The target is Gamma-butyrobetaine hydroxylase-like N-terminal domain-containing protein.

Target sequence: MTTSTPNVTDLKLKRKSRILEISFDNGEQYQLTCEMLRVYSPSAEVHGHGNPKLVTHKKNVNITRIEPVGNYAVKIVFDDGHDTGLFSWQVLYDLATHQVELWEKYLARLRAEKASREPLIAMNIKYN

Starting nanobody, numbered sequentially along its chain: QVKLEESGGGLVQAGGSLRLSCAASERPSSAYIAAWFRQAPGAEREFVAVITLGLGDTYYADSVKGRFTISRDNAKVTVYLQMNNLKREDTAVYFCAVGKTIKKRGEPERYDYWGQGTQVTVSS

All structures and effects on binding described here are computational predictions, not measurements.

## Mutant 1: leucine 53 to isoleucine

Changing leucine 53 to isoleucine in the binder's CDR2 loop greatly reduces predicted binding. Leu53 only grazes the target's Val100, yet the mutant cannot be placed on the target with confidence. So light a contact does not explain the loss, though branching closer to the backbone may disturb the loop.

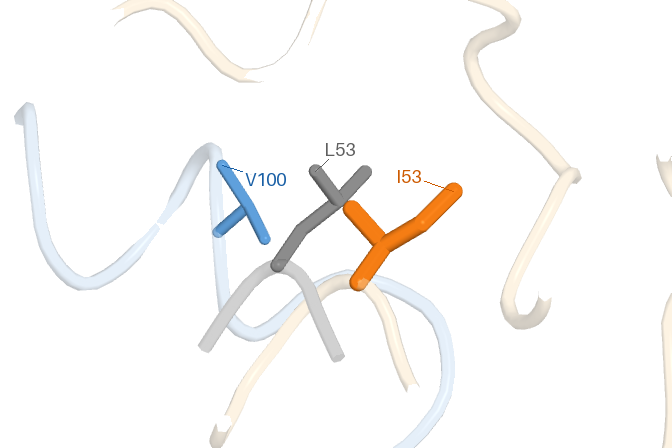
Leucine 53 to isoleucine, with the old side chain in gray, the new one in orange and the target's Val100 in blue. Each close-up shows one of several predicted models, with close polar atoms joined by dashes; some don't hold up in repeat predictions, and the text doesn't count them.

## Mutant 2: tyrosine 32 to isoleucine

With tyrosine 32 changed to isoleucine in CDR1, predicted affinity increases sharply, and this becomes the running best. Tyr32 rests against the target's Tyr30 and Gln99 and hydrogen bonds to its Gln31 backbone. Ile32 gives up that bond but keeps the packing and adds target Thr97.

In the binder's CDR3, Lys100 gains a salt bridge to target Glu28, while Ile102 gains packing and a backbone-to-backbone hydrogen bond with target Gln29. The smaller side chain may let CDR3 settle against this strand.

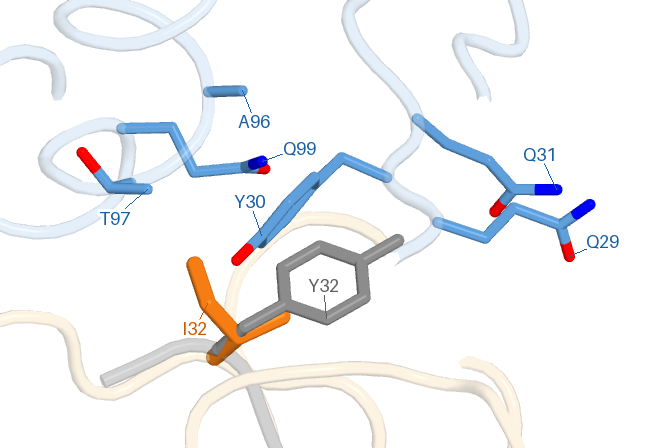
Tyrosine 32 to isoleucine, among target residues including Tyr30, Gln31, Thr97 and Gln99.

## Mutant 3: lysine 103 to asparagine

Mutating lysine 103 to asparagine in CDR3 reduces predicted binding. Asn103 keeps lysine's contact with target Gln29 and adds a hydrogen bond to the backbone of target Gly27. Elsewhere, binder Ile102 reaches target Tyr30, but binder Arg27 leaves target Glu101. Lysine's charge or length may be worth more than the new bond.

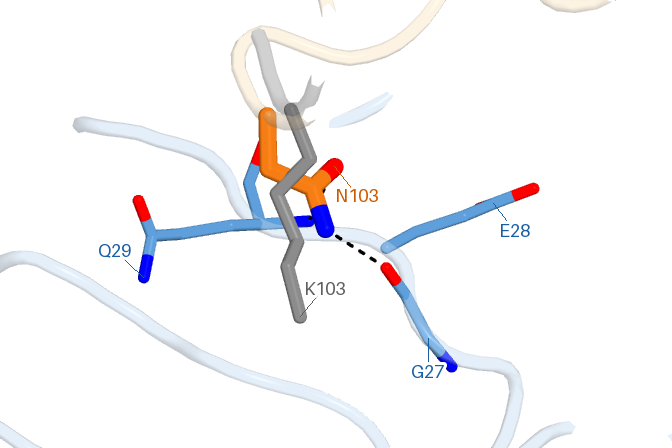
Lysine 103 to asparagine, beside the target's Gly27, Glu28 and Gln29.

## Mutant 4: threonine 101 to serine

Threonine 101 to serine, also in CDR3, leaves predicted binding essentially unchanged, so threonine stays. Both residues lie against target Glu28 and hydrogen bond to the backbone of target Gln29. Their shared hydroxyl appears to matter more than threonine's extra methyl group.

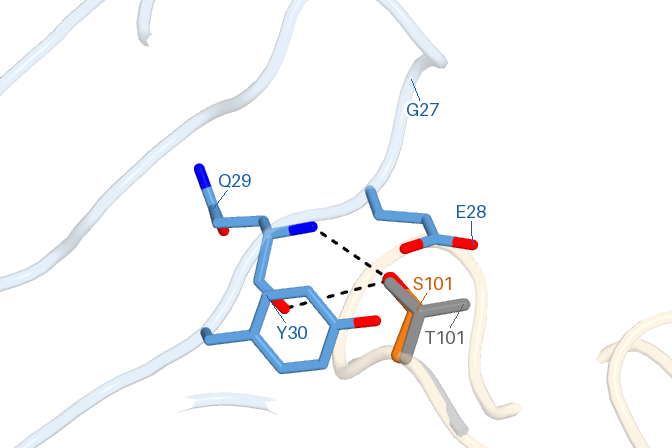
Threonine 101 to serine, alongside target residues Gly27 through Tyr30.

## Mutant 5: leucine 53 to glutamine

When the binder's leucine 53 is changed to glutamine, predicted affinity decreases steeply. In place of leucine's faint contact with target Val100, there is no reliable binding arrangement at all. Leucine may have a structural job within the nanobody that a polar amide cannot do.

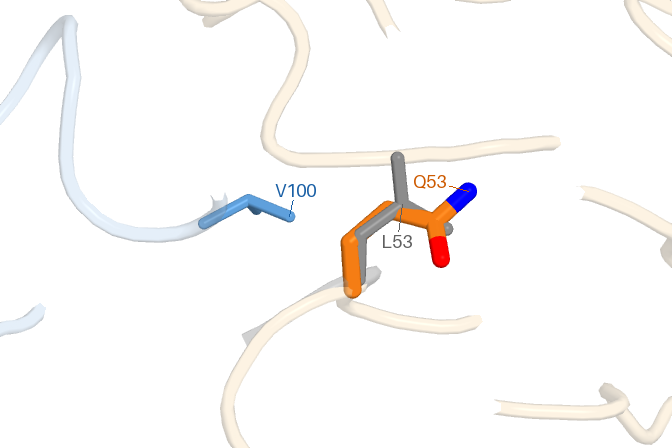
Leucine 53 to glutamine, near the target's Val100.

## Mutant 6: leucine 53 to proline

Leucine 53 to proline in CDR2 strongly reduces predicted binding. Again no dependable complex emerges, which the marginal contact with target Val100 cannot account for. Proline restricts the backbone and removes its amide hydrogen, so a change in loop shape is plausible.

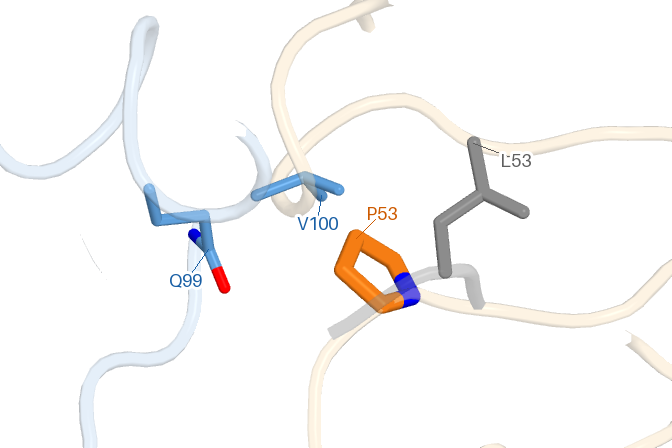
Leucine 53 to proline, overlaid on the earlier design's pose, near the target's Gln99 and Val100.

## Mutant 7: lysine 100 to histidine

Changing lysine 100 to histidine in CDR3 brings a large decrease in predicted affinity. Lys100 forms a salt bridge with target Glu28, and its backbone hydrogen bonds to target Tyr30. The mutant's placement is uncertain. Histidine is shorter and mostly uncharged at neutral pH, which probably makes it a poor partner for the glutamate.

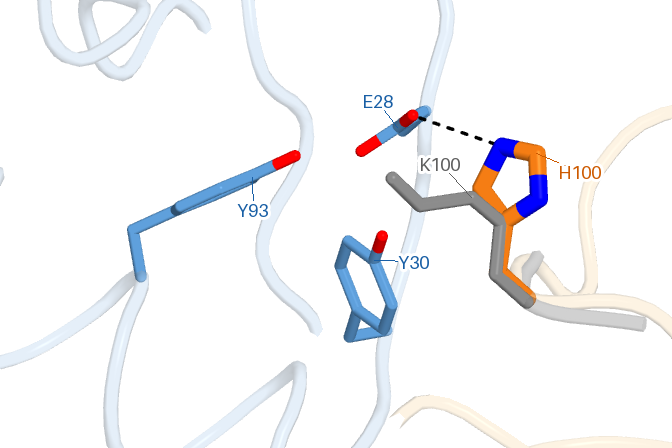
Lysine 100 to histidine, with the target's Glu28, Tyr30 and Tyr93.

## Mutant 8: serine 30 to asparagine

After mutation of serine 30 to asparagine in CDR1, predicted binding is about the same, and serine is kept. Ser30 only brushes target Thr97, whereas the longer asparagine settles against it. Closer contact at this spot seems to add little.

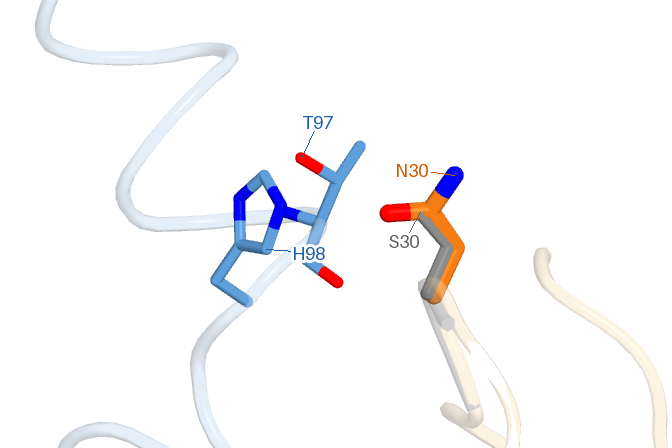
Serine 30 to asparagine, beside the target's Thr97 and His98.

## Mutant 9: lysine 103 to leucine

Lysine 103 to leucine in CDR3 reduces predicted binding severely. Lysine lies against target Gln29, while the leucine mutant finds no convincing position on the target. A nonpolar side chain may be ill suited to this polar stretch of strand.

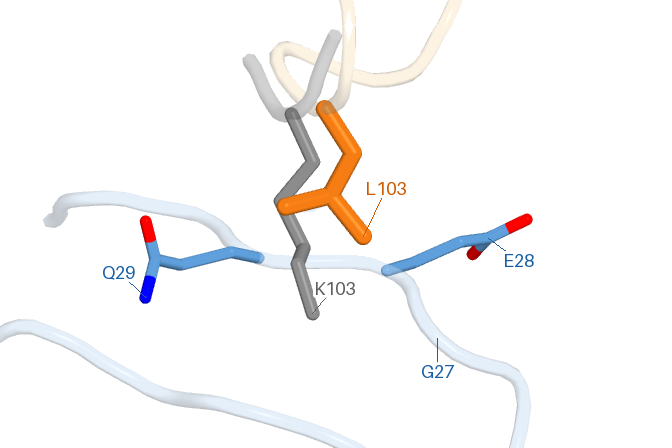
Lysine 103 to leucine, overlaid on the earlier design's pose, beside the target's Gly27, Glu28 and Gln29.

## Mutant 10: leucine 55 to isoleucine

Mutating leucine 55 to isoleucine in CDR2 improves predicted binding, and Ile55 joins Ile32 in the running best. It retains leucine's contacts with the target's Ile19 and Gln31 and also reaches its Thr33, so the different branching may fit these strands better. Elsewhere, binder Ser30 meets target Thr97 and binder Ile102 meets target Tyr30, while binder Lys103 eases away from target Gln29.

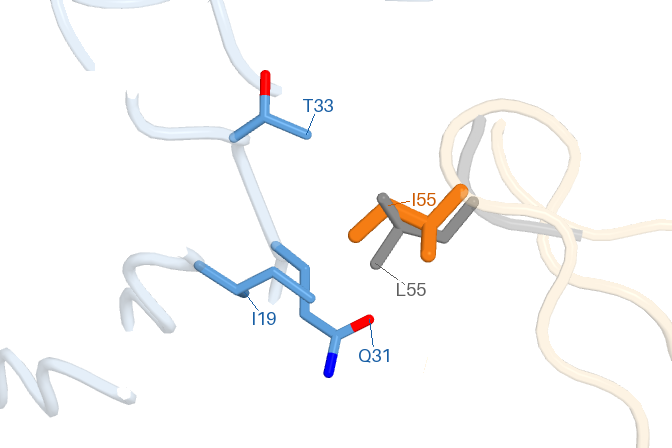
Leucine 55 to isoleucine, with the target's Ile19, Gln31 and Thr33.

## Mutant 11: lysine 103 to leucine, with Ile55

Lysine 103 to leucine, now in the binder carrying Ile55, sharply decreases predicted affinity. Here lysine only skims the target's Gly27 and Gln29, and leucine makes firmer contact with the latter. However, the binder's Arg27, Ser30 and Ile102 lose their respective contacts with the target's Glu101, Thr97 and Tyr30. A closer local fit can come with a poorer interface overall.

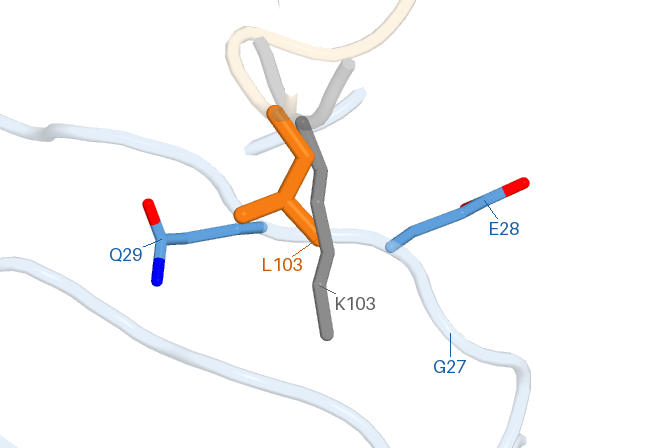
Lysine 103 to leucine, near the target's Gly27, Glu28 and Gln29.

## Mutant 12: isoleucine 102 to threonine

With isoleucine 102 changed to threonine in CDR3, predicted binding is reduced. Ile102 lies across the target's Gln29, Tyr30 and Gln31. Threonine keeps the backbone pairing with target Gln29 and adds hydrogen bonds to that residue, but loses the packing. The new bonds probably repay little, since polar groups must give up water to form them.

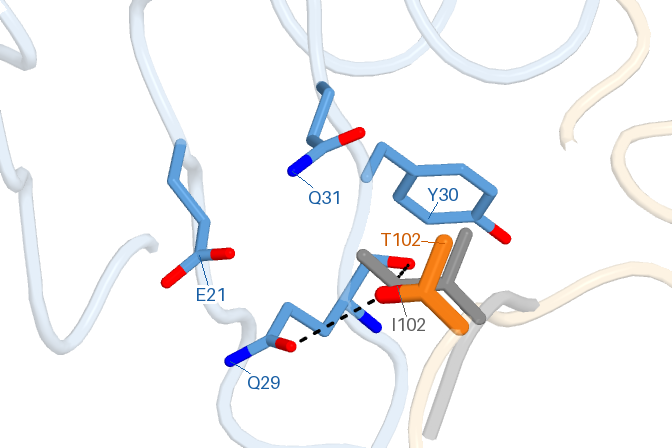
Isoleucine 102 to threonine, with the target's Glu21, Gln29, Tyr30 and Gln31.

## Mutant 13: threonine 101 to leucine

Threonine 101 to leucine in CDR3 decreases predicted affinity. Leucine has no hydroxyl to bond with the target's Gln29 backbone and hardly reaches its Glu28 and Tyr30. The neighboring binder residues, Lys100 and Ile102, also lose their backbone hydrogen bonds to the target. Given that serine is tolerated, a small hydroxyl-bearing residue seems to keep this segment aligned.

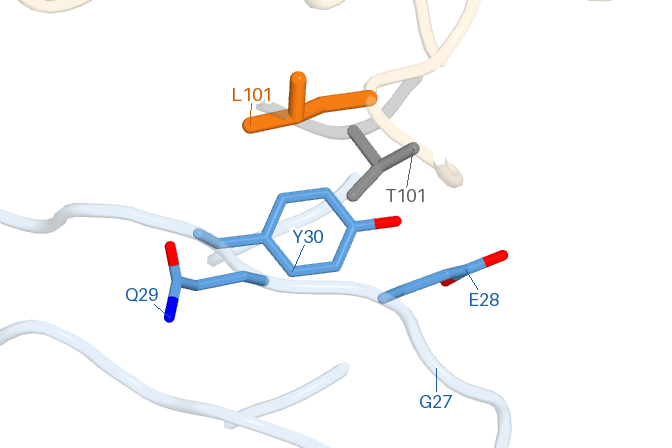
Threonine 101 to leucine, alongside target residues Gly27 through Tyr30.

## Mutant 14: glycine 54 to leucine

Changing glycine 54 to leucine in CDR2 increases predicted affinity, and the running best now carries Ile32, Leu54 and Ile55. Glycine, lacking a side chain, makes only glancing contact with the target's Gln99 and Val100. Leucine nestles against the target's Leu32, Met36, Gln99 and Trp103. Covering this largely hydrophobic patch likely outweighs the lost contact between binder Ser30 and target Thr97.

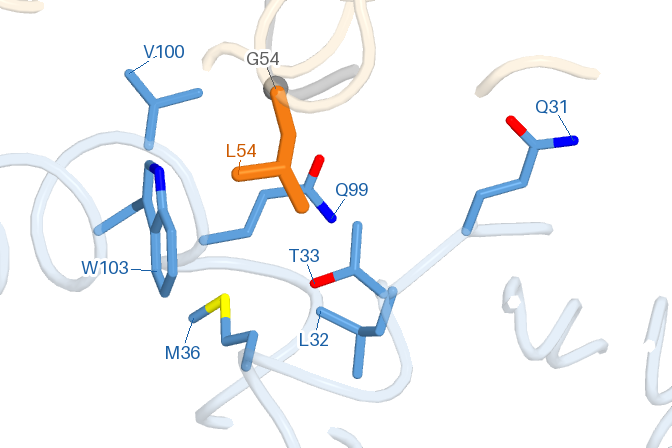
Glycine 54 to leucine, among target residues including Leu32, Met36, Gln99 and Trp103.

## Mutant 15: leucine 53 to tryptophan

Leucine 53 to tryptophan in CDR2 leaves predicted binding much reduced. The large ring presses on target Val100, which leucine scarcely reaches, and binder Arg27 trades its contact with target Glu101 for a salt bridge to target Glu104. But binder Leu54 loses the target's Leu32 and Met36, suggesting that the bulk shifts the loop off that patch.

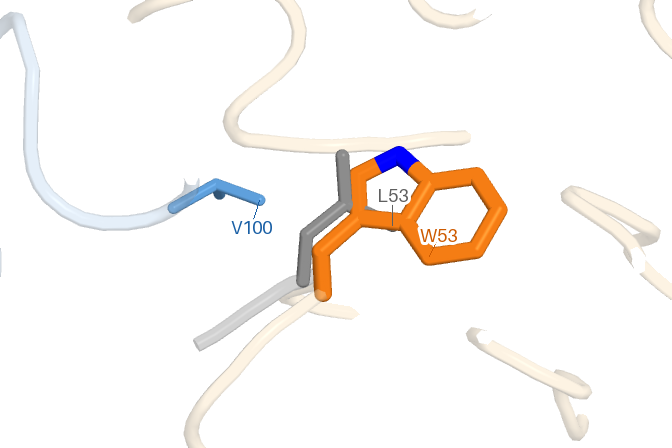
Leucine 53 to tryptophan, beside the target's Val100.

## Mutant 16: isoleucine 32 to tyrosine

On reverting the binder's isoleucine 32 to tyrosine, predicted affinity decreases greatly. The hydrogen bond to the target's Gln31 backbone returns, and contact with its Thr97 disappears. Binder Lys100 loses its salt bridge, and binder Leu54 parts from the target's Leu32 and Met36. As in the starting design, the ring seems to hinder the seating of other loops.

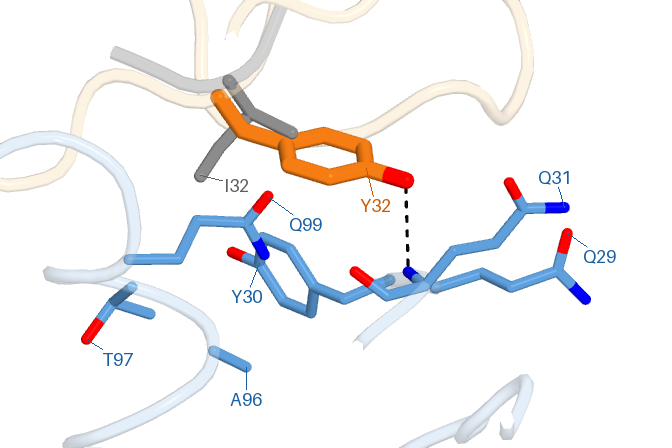
Isoleucine 32 to tyrosine, among target residues including Tyr30, Gln31, Thr97 and Gln99.

## Mutant 17: leucine 54 to tyrosine

Mutating leucine 54 to tyrosine in CDR2 reduces predicted binding. Tyrosine still touches the target's Met36, Gln99 and Trp103, but exchanges target Leu32 for packing and a hydrogen bond with target Thr33. The patch appears to suit a compact aliphatic side chain better than a long ring with a polar tip.

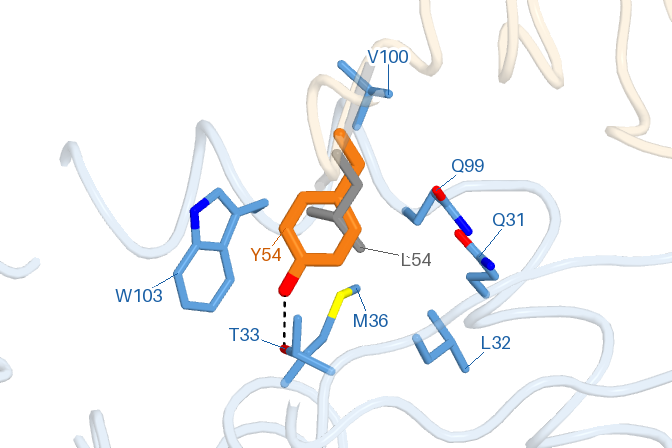
Leucine 54 to tyrosine, among target residues including Leu32, Thr33, Met36 and Trp103.

## Mutant 18: arginine 27 to asparagine

Arginine 27 to asparagine in CDR1 causes a large decrease in predicted affinity. Arginine stretches along Val100 and Glu101 on a target helix, whereas asparagine makes no lasting contact. Binder Leu54 also loses the target's Leu32 and Met36, and the binder's framework Asn74 loses target Val100. Arginine's reach may steady this whole side of the interface.

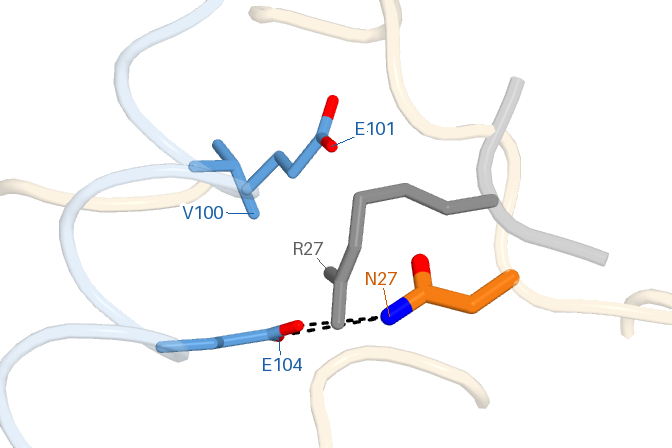
Arginine 27 to asparagine, with the target's Val100, Glu101 and Glu104.

## What this target wants from a binder

The best design overall is mutant 14, which combines tyrosine 32 to isoleucine, glycine 54 to leucine and leucine 55 to isoleucine. Its predicted binding is greatly improved over the start, and its interface is modelled with confidence.

Final sequence: QVKLEESGGGLVQAGGSLRLSCAASERPSSAIIAAWFRQAPGAEREFVAVITLLIGDTYYADSVKGRFTISRDNAKVTVYLQMNNLKREDTAVYFCAVGKTIKKRGEPERYDYWGQGTQVTVSS

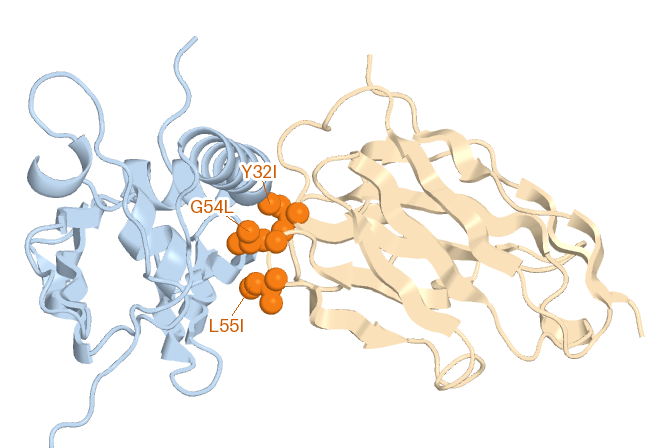
The final complex, with the target in pale blue, the binder in pale orange and side chains that differ from the start as orange spheres.

The predictions favor aliphatic side chains at binder positions 32, 54 and 55. Ile32 sits against the target's Tyr30, Thr97 and Gln99, Leu54 covers its Leu32, Met36 and Trp103, and Ile55 meets its Ile19 and Gln31. The binder's long Arg27 and its Asn74 rest on the target helix around Val100.

Along the target strand from Glu28 to Gln31, they favor a CDR3 with a positive lysine at 100, a small hydroxyl-bearing residue at 101 and a hydrophobic isoleucine at 102. The binder's Leu53 and Lys103 are also worth keeping despite their modest contacts, since every replacement tried reduces predicted binding.

The predictions argue against tyrosine at binder positions 32 and 54, leucine at 101, and shortening Arg27 or Lys100. They also discourage trading nonpolar packing for an extra hydrogen bond, an exchange that accompanies lower predicted affinity at positions 32, 54 and 102.